The target is 6-pyruvoyl tetrahydrobiopterin synthase, an enzyme that helps make the cofactor tetrahydrobiopterin.

Target sequence: MAGFPAERIGYLTREQSFSACHRLHSVHLSDEENKQVYGKCNNPNGHGHNYKVEVTVRGKIDPITGMVMNLTELKRCIEEVIIIPLDHKNLDKDVPYFADVISTTENLAVYIWDNMVKMLPANKLYEIRIHETDKNIVMYRGE

Starting nanobody: DVQLQASGGGSVQAGGSLRLSCVASQNILGAINVGWYRQVPGSQRERVALILNGKTHYAGSVEGRFTISRDNAKNSIYLQMNNLKPEDSAVYYCRARLDSHYWGQGTQVTVSS

A model of the two together, with the target as the first chain:
Amino acid sequence: MAGFPAERIGYLTREQSFSACHRLHSVHLSDEENKQVYGKCNNPNGHGHNYKVEVTVRGKIDPITGMVMNLTELKRCIEEVIIIPLDHKNLDKDVPYFADVISTTENLAVYIWDNMVKMLPANKLYEIRIHETDKNIVMYRGE
Amino acid sequence: DVQLQASGGGSVQAGGSLRLSCVASQNILGAINVGWYRQVPGSQRERVALILNGKTHYAGSVEGRFTISRDNAKNSIYLQMNNLKPEDSAVYYCRARLDSHYWGQGTQVTVSS
């Protein structure tokens, strides 16, 4: 049938902030290499960020409810996957994933994606975007 | 400088048990974490078991069959492996993380069907 869109697709983003500390130290590098690669971020005492995380889901806008996804459910998933495990934590010392994986913002995005995709309905999760600082932003789309 | 020595590997029939030991040359009481990893030739080393902040964590493929423990008085880390399967065959490595990462030399585990 000409002239009618099949469905309208929407993107819904929920933003949450959390604070965490870490040290950038790779198991695959010598101590000297770690200092050269990560500089100040390799300080043994660690450092912290106020992360801002944007979780974006994509889907059809339900013609009855007008929603891509229930915001209350998205909020609950973010609380369980992101906030409770990471807020006010040391990423390297409190989160098992980062016992082996260096806690770069890129790998934090991968961690969050992997755990969010398990909680959300299939094919809904579109993007994890993390602001490590006002200027340093990482996005990950599961690829 | 910390040295780790892993032992206890060998050959066993499927369904059998082995206990791996890892002895540190120095006190590892202050380690951030301790763990056991395994590697099959041509694959990446994978984490099997971890003690982090006093809590144990296991790979899904071994949960319920393997138990990690440590004995701080003996500077030792153990992996009790029960109900072994052929897919558990690998070189097993222990690891301790203090300010640096210290790895033991591997010990071969071979499980025949």

The site centers on two stretches of the target. One runs from D92 to D100 and is largely helical, and the other includes loop residues R23, H25 and V27 and helix residue D31. Numbering is sequential along each chain, with no antibody scheme, and every swap is in the binder. All structures and binding effects here are a model's predictions, and none has been measured.

Problem: True or false: N33->F/N53->L is predicted to bind less tightly than the starting design.

Solution: True, and by a wide margin. In the binder, N33 of CDR1 grazes target A99, while N53 of CDR2 hydrogen-bonds to target D94. With both side chains hydrophobic, the model finds no reliable complex. Losing polar groups beside a charged surface may hurt, but the two swaps can't be judged separately.

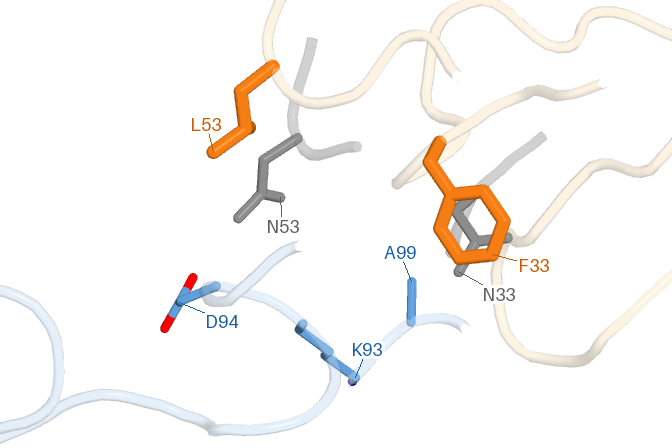
N33->F/N53->L near target K93, D94 and A99, with old side chains in gray, new ones in orange and target residues in blue. Here and below, any dashes link polar atoms that lie close in one sampled model; the text goes by what most predictions agree on, which may be fewer bonds.

Problem: What is the expected binding outcome of R97->H?

Solution: Probably diminished binding. Binder R97, in CDR3, only brushes target H25, D92, F98 and A99, yet the histidine variant has no convincing placement. Arginine's reach and charge may matter more than those light contacts suggest.

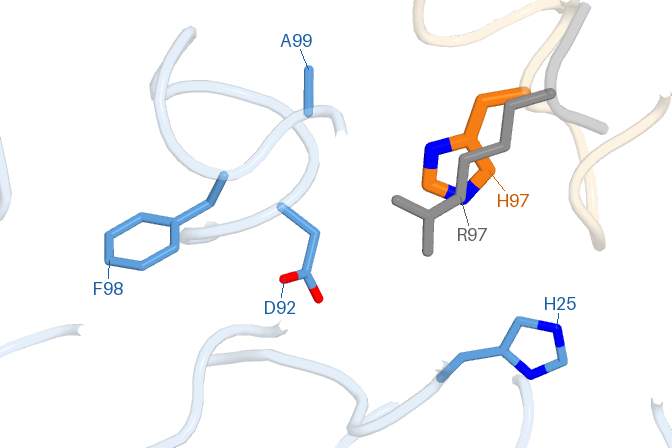
R97->H with target H25, D92, F98 and A99.

Problem: Does R95->L improve predicted binding, or is it a liability?

Solution: It improves it, and this becomes the best design so far. In CDR3, R95 forms a salt bridge with target D100 and hydrogen-bonds to the backbone of target A99. Leucine makes no consistent contact, but binder N33 and R97 now bond to that backbone, and binder H101 bonds to target H25. Removing the long arginine may let its neighbors settle into better positions.

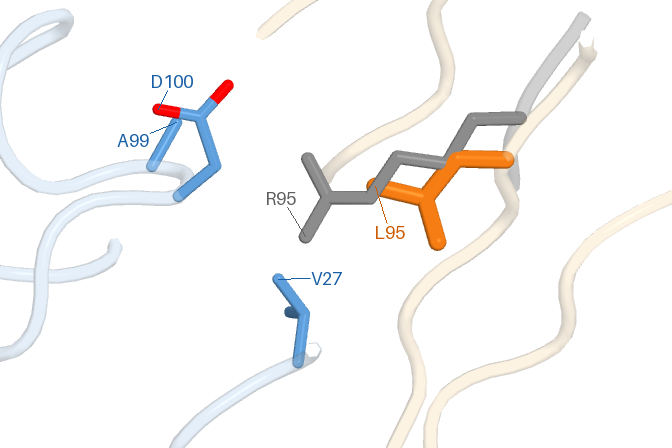
R95->L with target V27, A99 and D100.

Problem: What does D99->G do to modelled binding?

Solution: It weakens it sharply, leaving no trustworthy complex. Binder D99 hydrogen-bonds to target R23 through its own backbone. Glycine has those atoms too, so the cause may be a floppier CDR3 or the loss of a negative charge near that arginine.

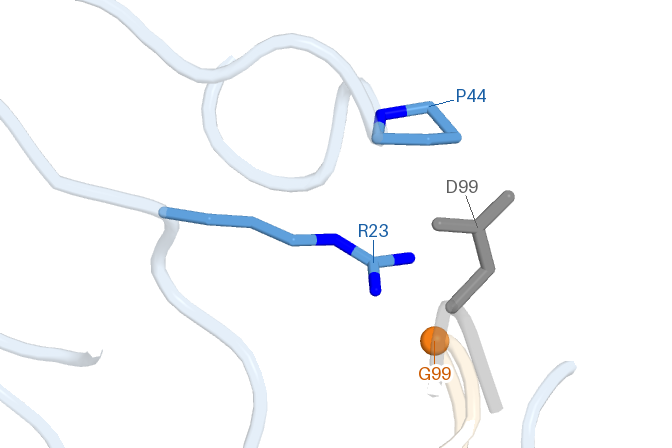
D99->G with target R23 and P44.

Problem: True or false: L52->F/S100->Y is predicted to bind less tightly than the best design so far.

Solution: True, far less tightly. Binder L52, in CDR2, rests against target K93, P96 and A99, and binder S100, in CDR3, hydrogen-bonds to target D31. The variant cannot be placed reliably. Either aromatic ring could crowd the interface.

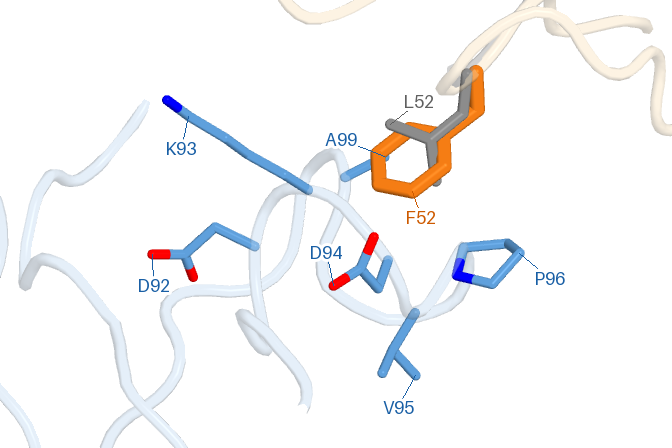
L52->F beside the target stretch D92 to P96, and A99.

Problem: What binding outcome should we expect from L52->K/S100->Q?

Solution: Probably much weaker binding, with no dependable pose. Lysine brings positive charge to where leucine lay against target K93, and glutamine may be too long to reproduce serine's bond to target D31. Either could be responsible.

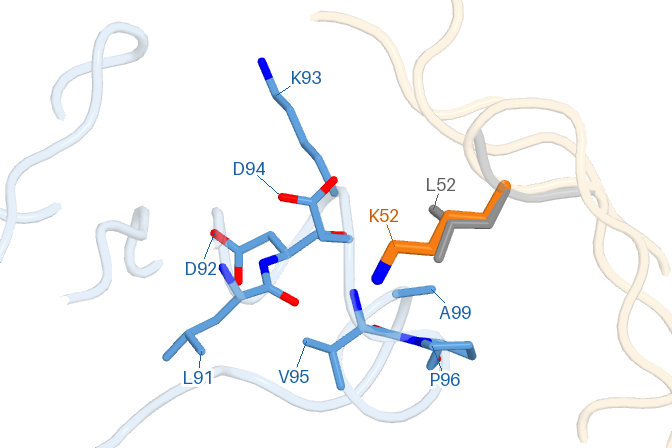
L52->K, laid onto the earlier design's pose, beside the target stretch L91 to P96, and A99.

Problem: Is L52->R alone a predicted improvement or a liability?

Solution: It's a severe liability. Leucine's contacts with target K93, P96 and A99 give way to an uncertain complex, and here position 52 is the only change. A long, positive side chain plausibly fits poorly next to the target's lysine.

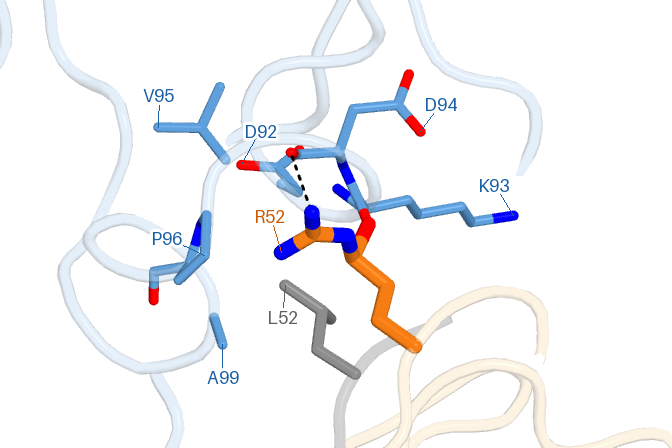
L52->R beside the target stretch D92 to P96, and A99.

Problem: What does L50->N do to predicted binding?

Solution: It weakens it. Binder L50, in CDR2, covers the nonpolar side chains of target P96 and A99, whereas asparagine just skims A99. Binder N33 also loses its bond to the A99 backbone, and framework R47 loses both its bond to the target P96 backbone and its salt bridge with target D100. Leucine's packing seems to support the polar contacts around it.

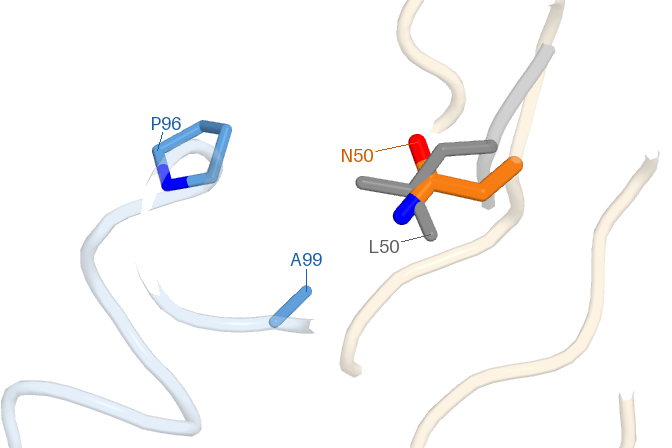
L50->N with target P96 and A99.

Problem: True or false: L50->F/N53->Y should bind less tightly than the best design so far.

Solution: True, the predicted drop is steep. Binder L50 sits on target P96 and A99, and binder N53 by now only grazes target K93 and D94. With rings at both positions, no credible complex emerges. Added bulk is a possible cause at either one.

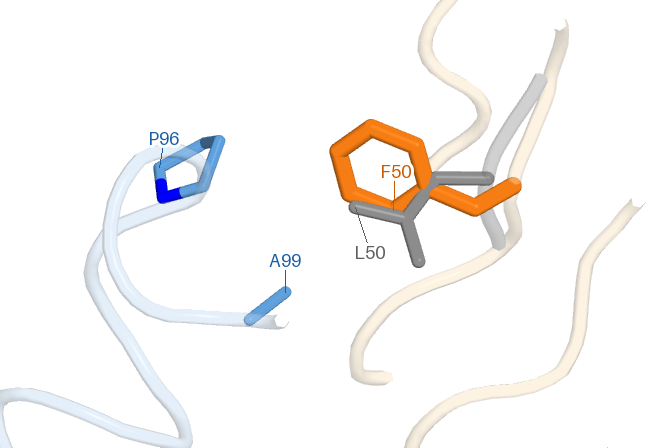
L50->F with target P96 and A99.

Problem: What is the expected binding outcome of H57->G?

Solution: Probably greatly diminished binding. The ring of binder H57, in CDR2, lies against target P96. Glycine leaves no side chain to cover the proline, which may be why the model can no longer settle on a pose.

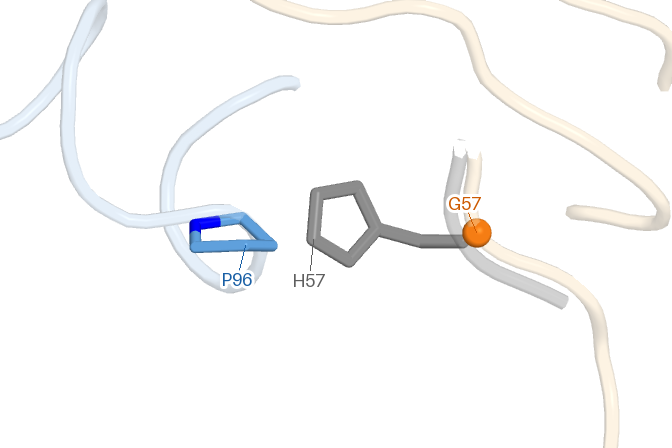
H57->G with target P96.

Problem: Does L29->S/L52->Q help predicted binding, or is it a liability?

Solution: It helps, and both swaps are carried forward. Binder position 29, in CDR1, has no lasting target contact before or after. Binder L52 offered only packing, but Q52 hydrogen-bonds to the backbone of target D92 and V95 while lying against K93, D94 and V95. Binder N33 shifts its bond from the target A99 backbone to that of D92, and now packs against A99. A neutral amide suits exposed backbone, so Q52 is the likelier contributor, though neither swap is tested alone.

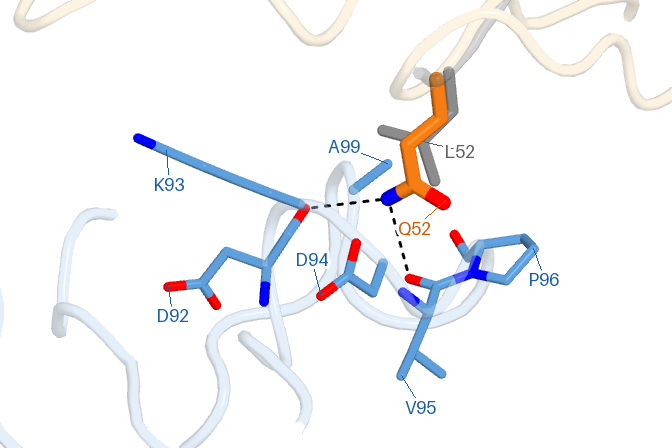
L52->Q beside the target stretch D92 to P96, and A99.

Problem: What does the reversal L95->R do to modelled binding?

Solution: It weakens it greatly. Leucine only brushes target V27, while arginine regains its bond to the target A99 backbone. Binder Q52 picks up a bond to the target K93 backbone, but both it and binder N33 lose theirs to target D92, and N33 comes off A99. Arginine here again appears to make its own contact at its neighbors' expense.

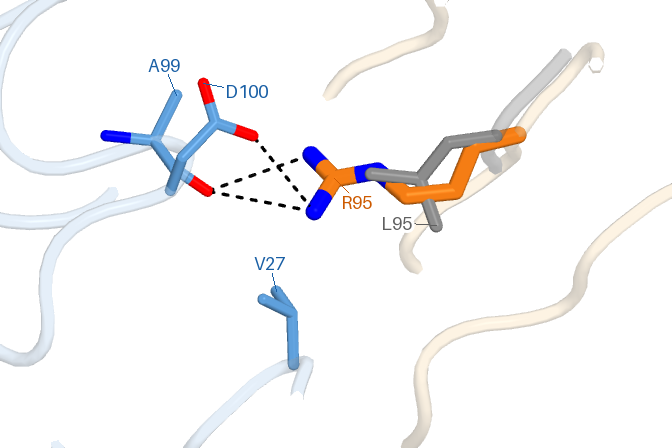
L95->R with target V27, A99 and D100.

Problem: True or false: I32->M is predicted to bind less tightly than the best design so far.

Solution: True. Either side chain at this CDR1 position leans on target K93, though binder R97 stops packing against target H25 in the variant. The local contacts don't explain the decline.

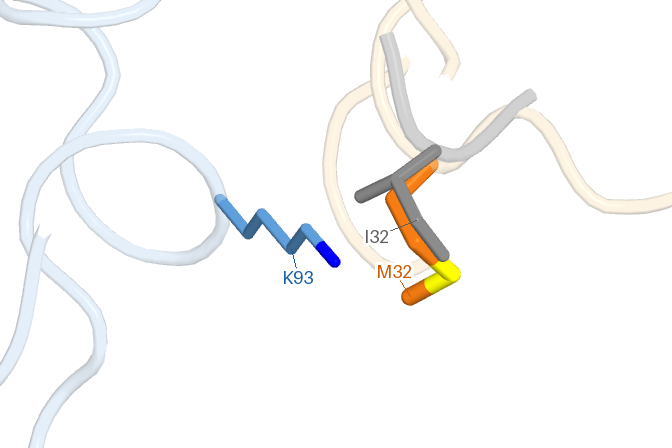
I32->M with target K93.

Problem: What binding outcome is expected from H57->L?

Solution: Probably much poorer binding. Histidine rests on target P96, and the leucine variant has no reliable pose. Taken with the glycine result, this suggests that the proline favors a flat ring over a merely hydrophobic partner.

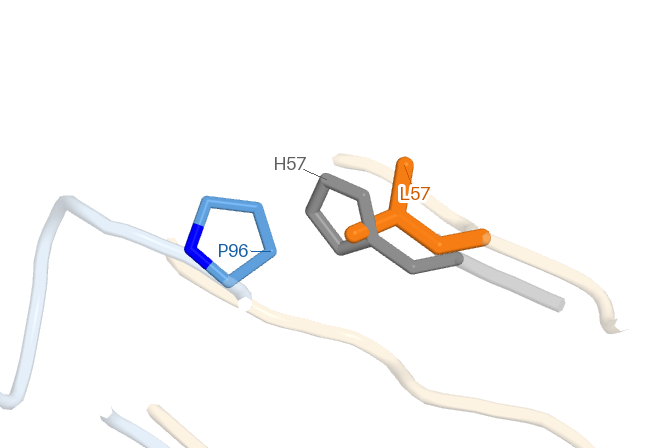
H57->L with target P96.

Problem: Is S100->D a predicted improvement or a liability?

Solution: It's a major liability, and the complex becomes uncertain. The binder's serine hydrogen-bonds to target D31. An aspartate cannot normally donate that bond and would put two negative charges together, which plausibly explains the loss.

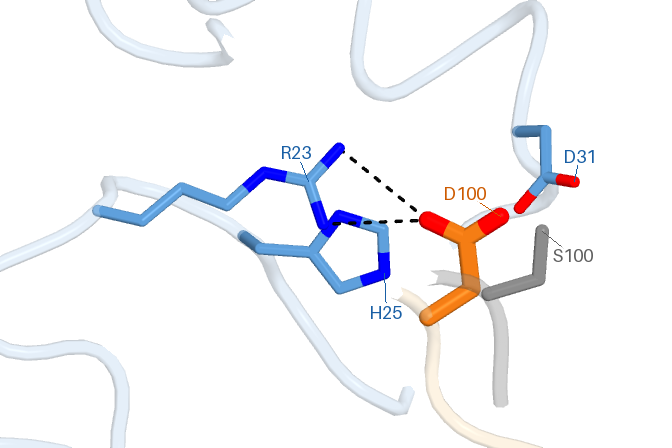
S100->D with target R23, H25 and D31.

Problem: What does L50->V do to predicted binding?

Solution: It weakens it. Leucine spans target P96 and A99, but the shorter valine hardly reaches A99. Binder Q52 gains packing on A99 while losing it on target D94, binder N33 loses its bond to target D92, and binder R97 comes off target H25. Position 50 seems to need leucine's reach as well as its nonpolar character.

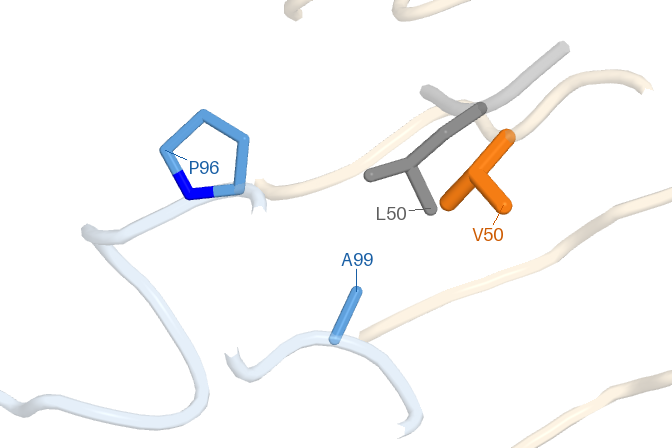
L50->V with target P96 and A99.

Problem: True or false: H57->Y is predicted to bind less tightly than the best design so far.

Solution: False. It is predicted to bind more tightly, and the swap is kept. Both rings pack against target P96, so no new contact accounts for the gain. Tyrosine's broader aromatic face may cover the proline better, consistent with the poor showing of glycine and leucine.

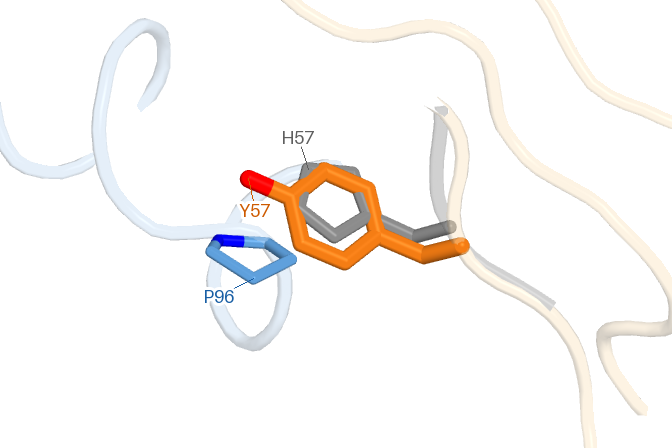
H57->Y with target P96.

The best design overall carries L29->S/L52->Q/H57->Y/R95->L. It is predicted to bind far better than the starting nanobody, with a confidently modelled interface.

Final sequence: DVQLQASGGGSVQAGGSLRLSCVASQNISGAINVGWYRQVPGSQRERVALIQNGKTYYAGSVEGRFTISRDNAKNSIYLQMNNLKPEDSAVYYCLARLDSHYWGQGTQVTVSS

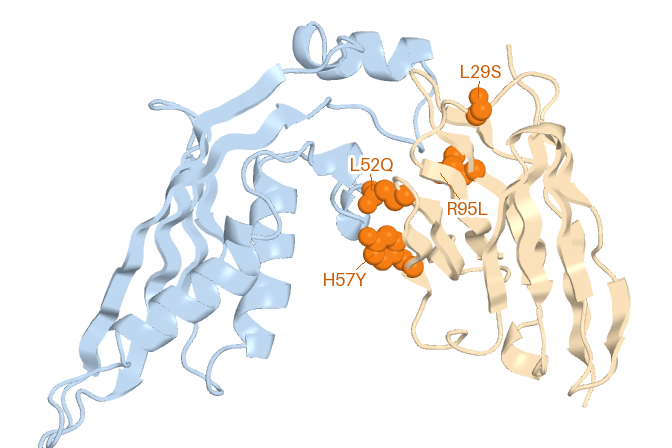
The final complex, with the target in pale blue, the binder in pale orange and the side chains that differ from the start as orange spheres.

So what does this target want? The predictions favor covering target P96 and A99 with a leucine at binder position 50 and an aromatic ring, best of all tyrosine, at 57. Beside that patch, they favor neutral amides at binder 33 and 52 that hydrogen-bond to the target backbone, with binder I32 against target K93. Framework Y37 and R47 hold target D100 throughout the starting and final models.

In CDR3, the predictions favor keeping R97 for the target A99 backbone, D99 by target R23, and a small hydrogen-bond donor, serine, at 100 facing target D31. Binder H101 meets target H25 and V27, and framework W103 also rests on V27.

The binder changes to avoid, by these predictions, are a positive charge at 52, a negative charge at 100, a shorter side chain at 50, glycine at 99 and loss of the ring at 57. Leucine is also preferred over arginine at 95, where giving up a salt bridge appears to benefit the surrounding contacts.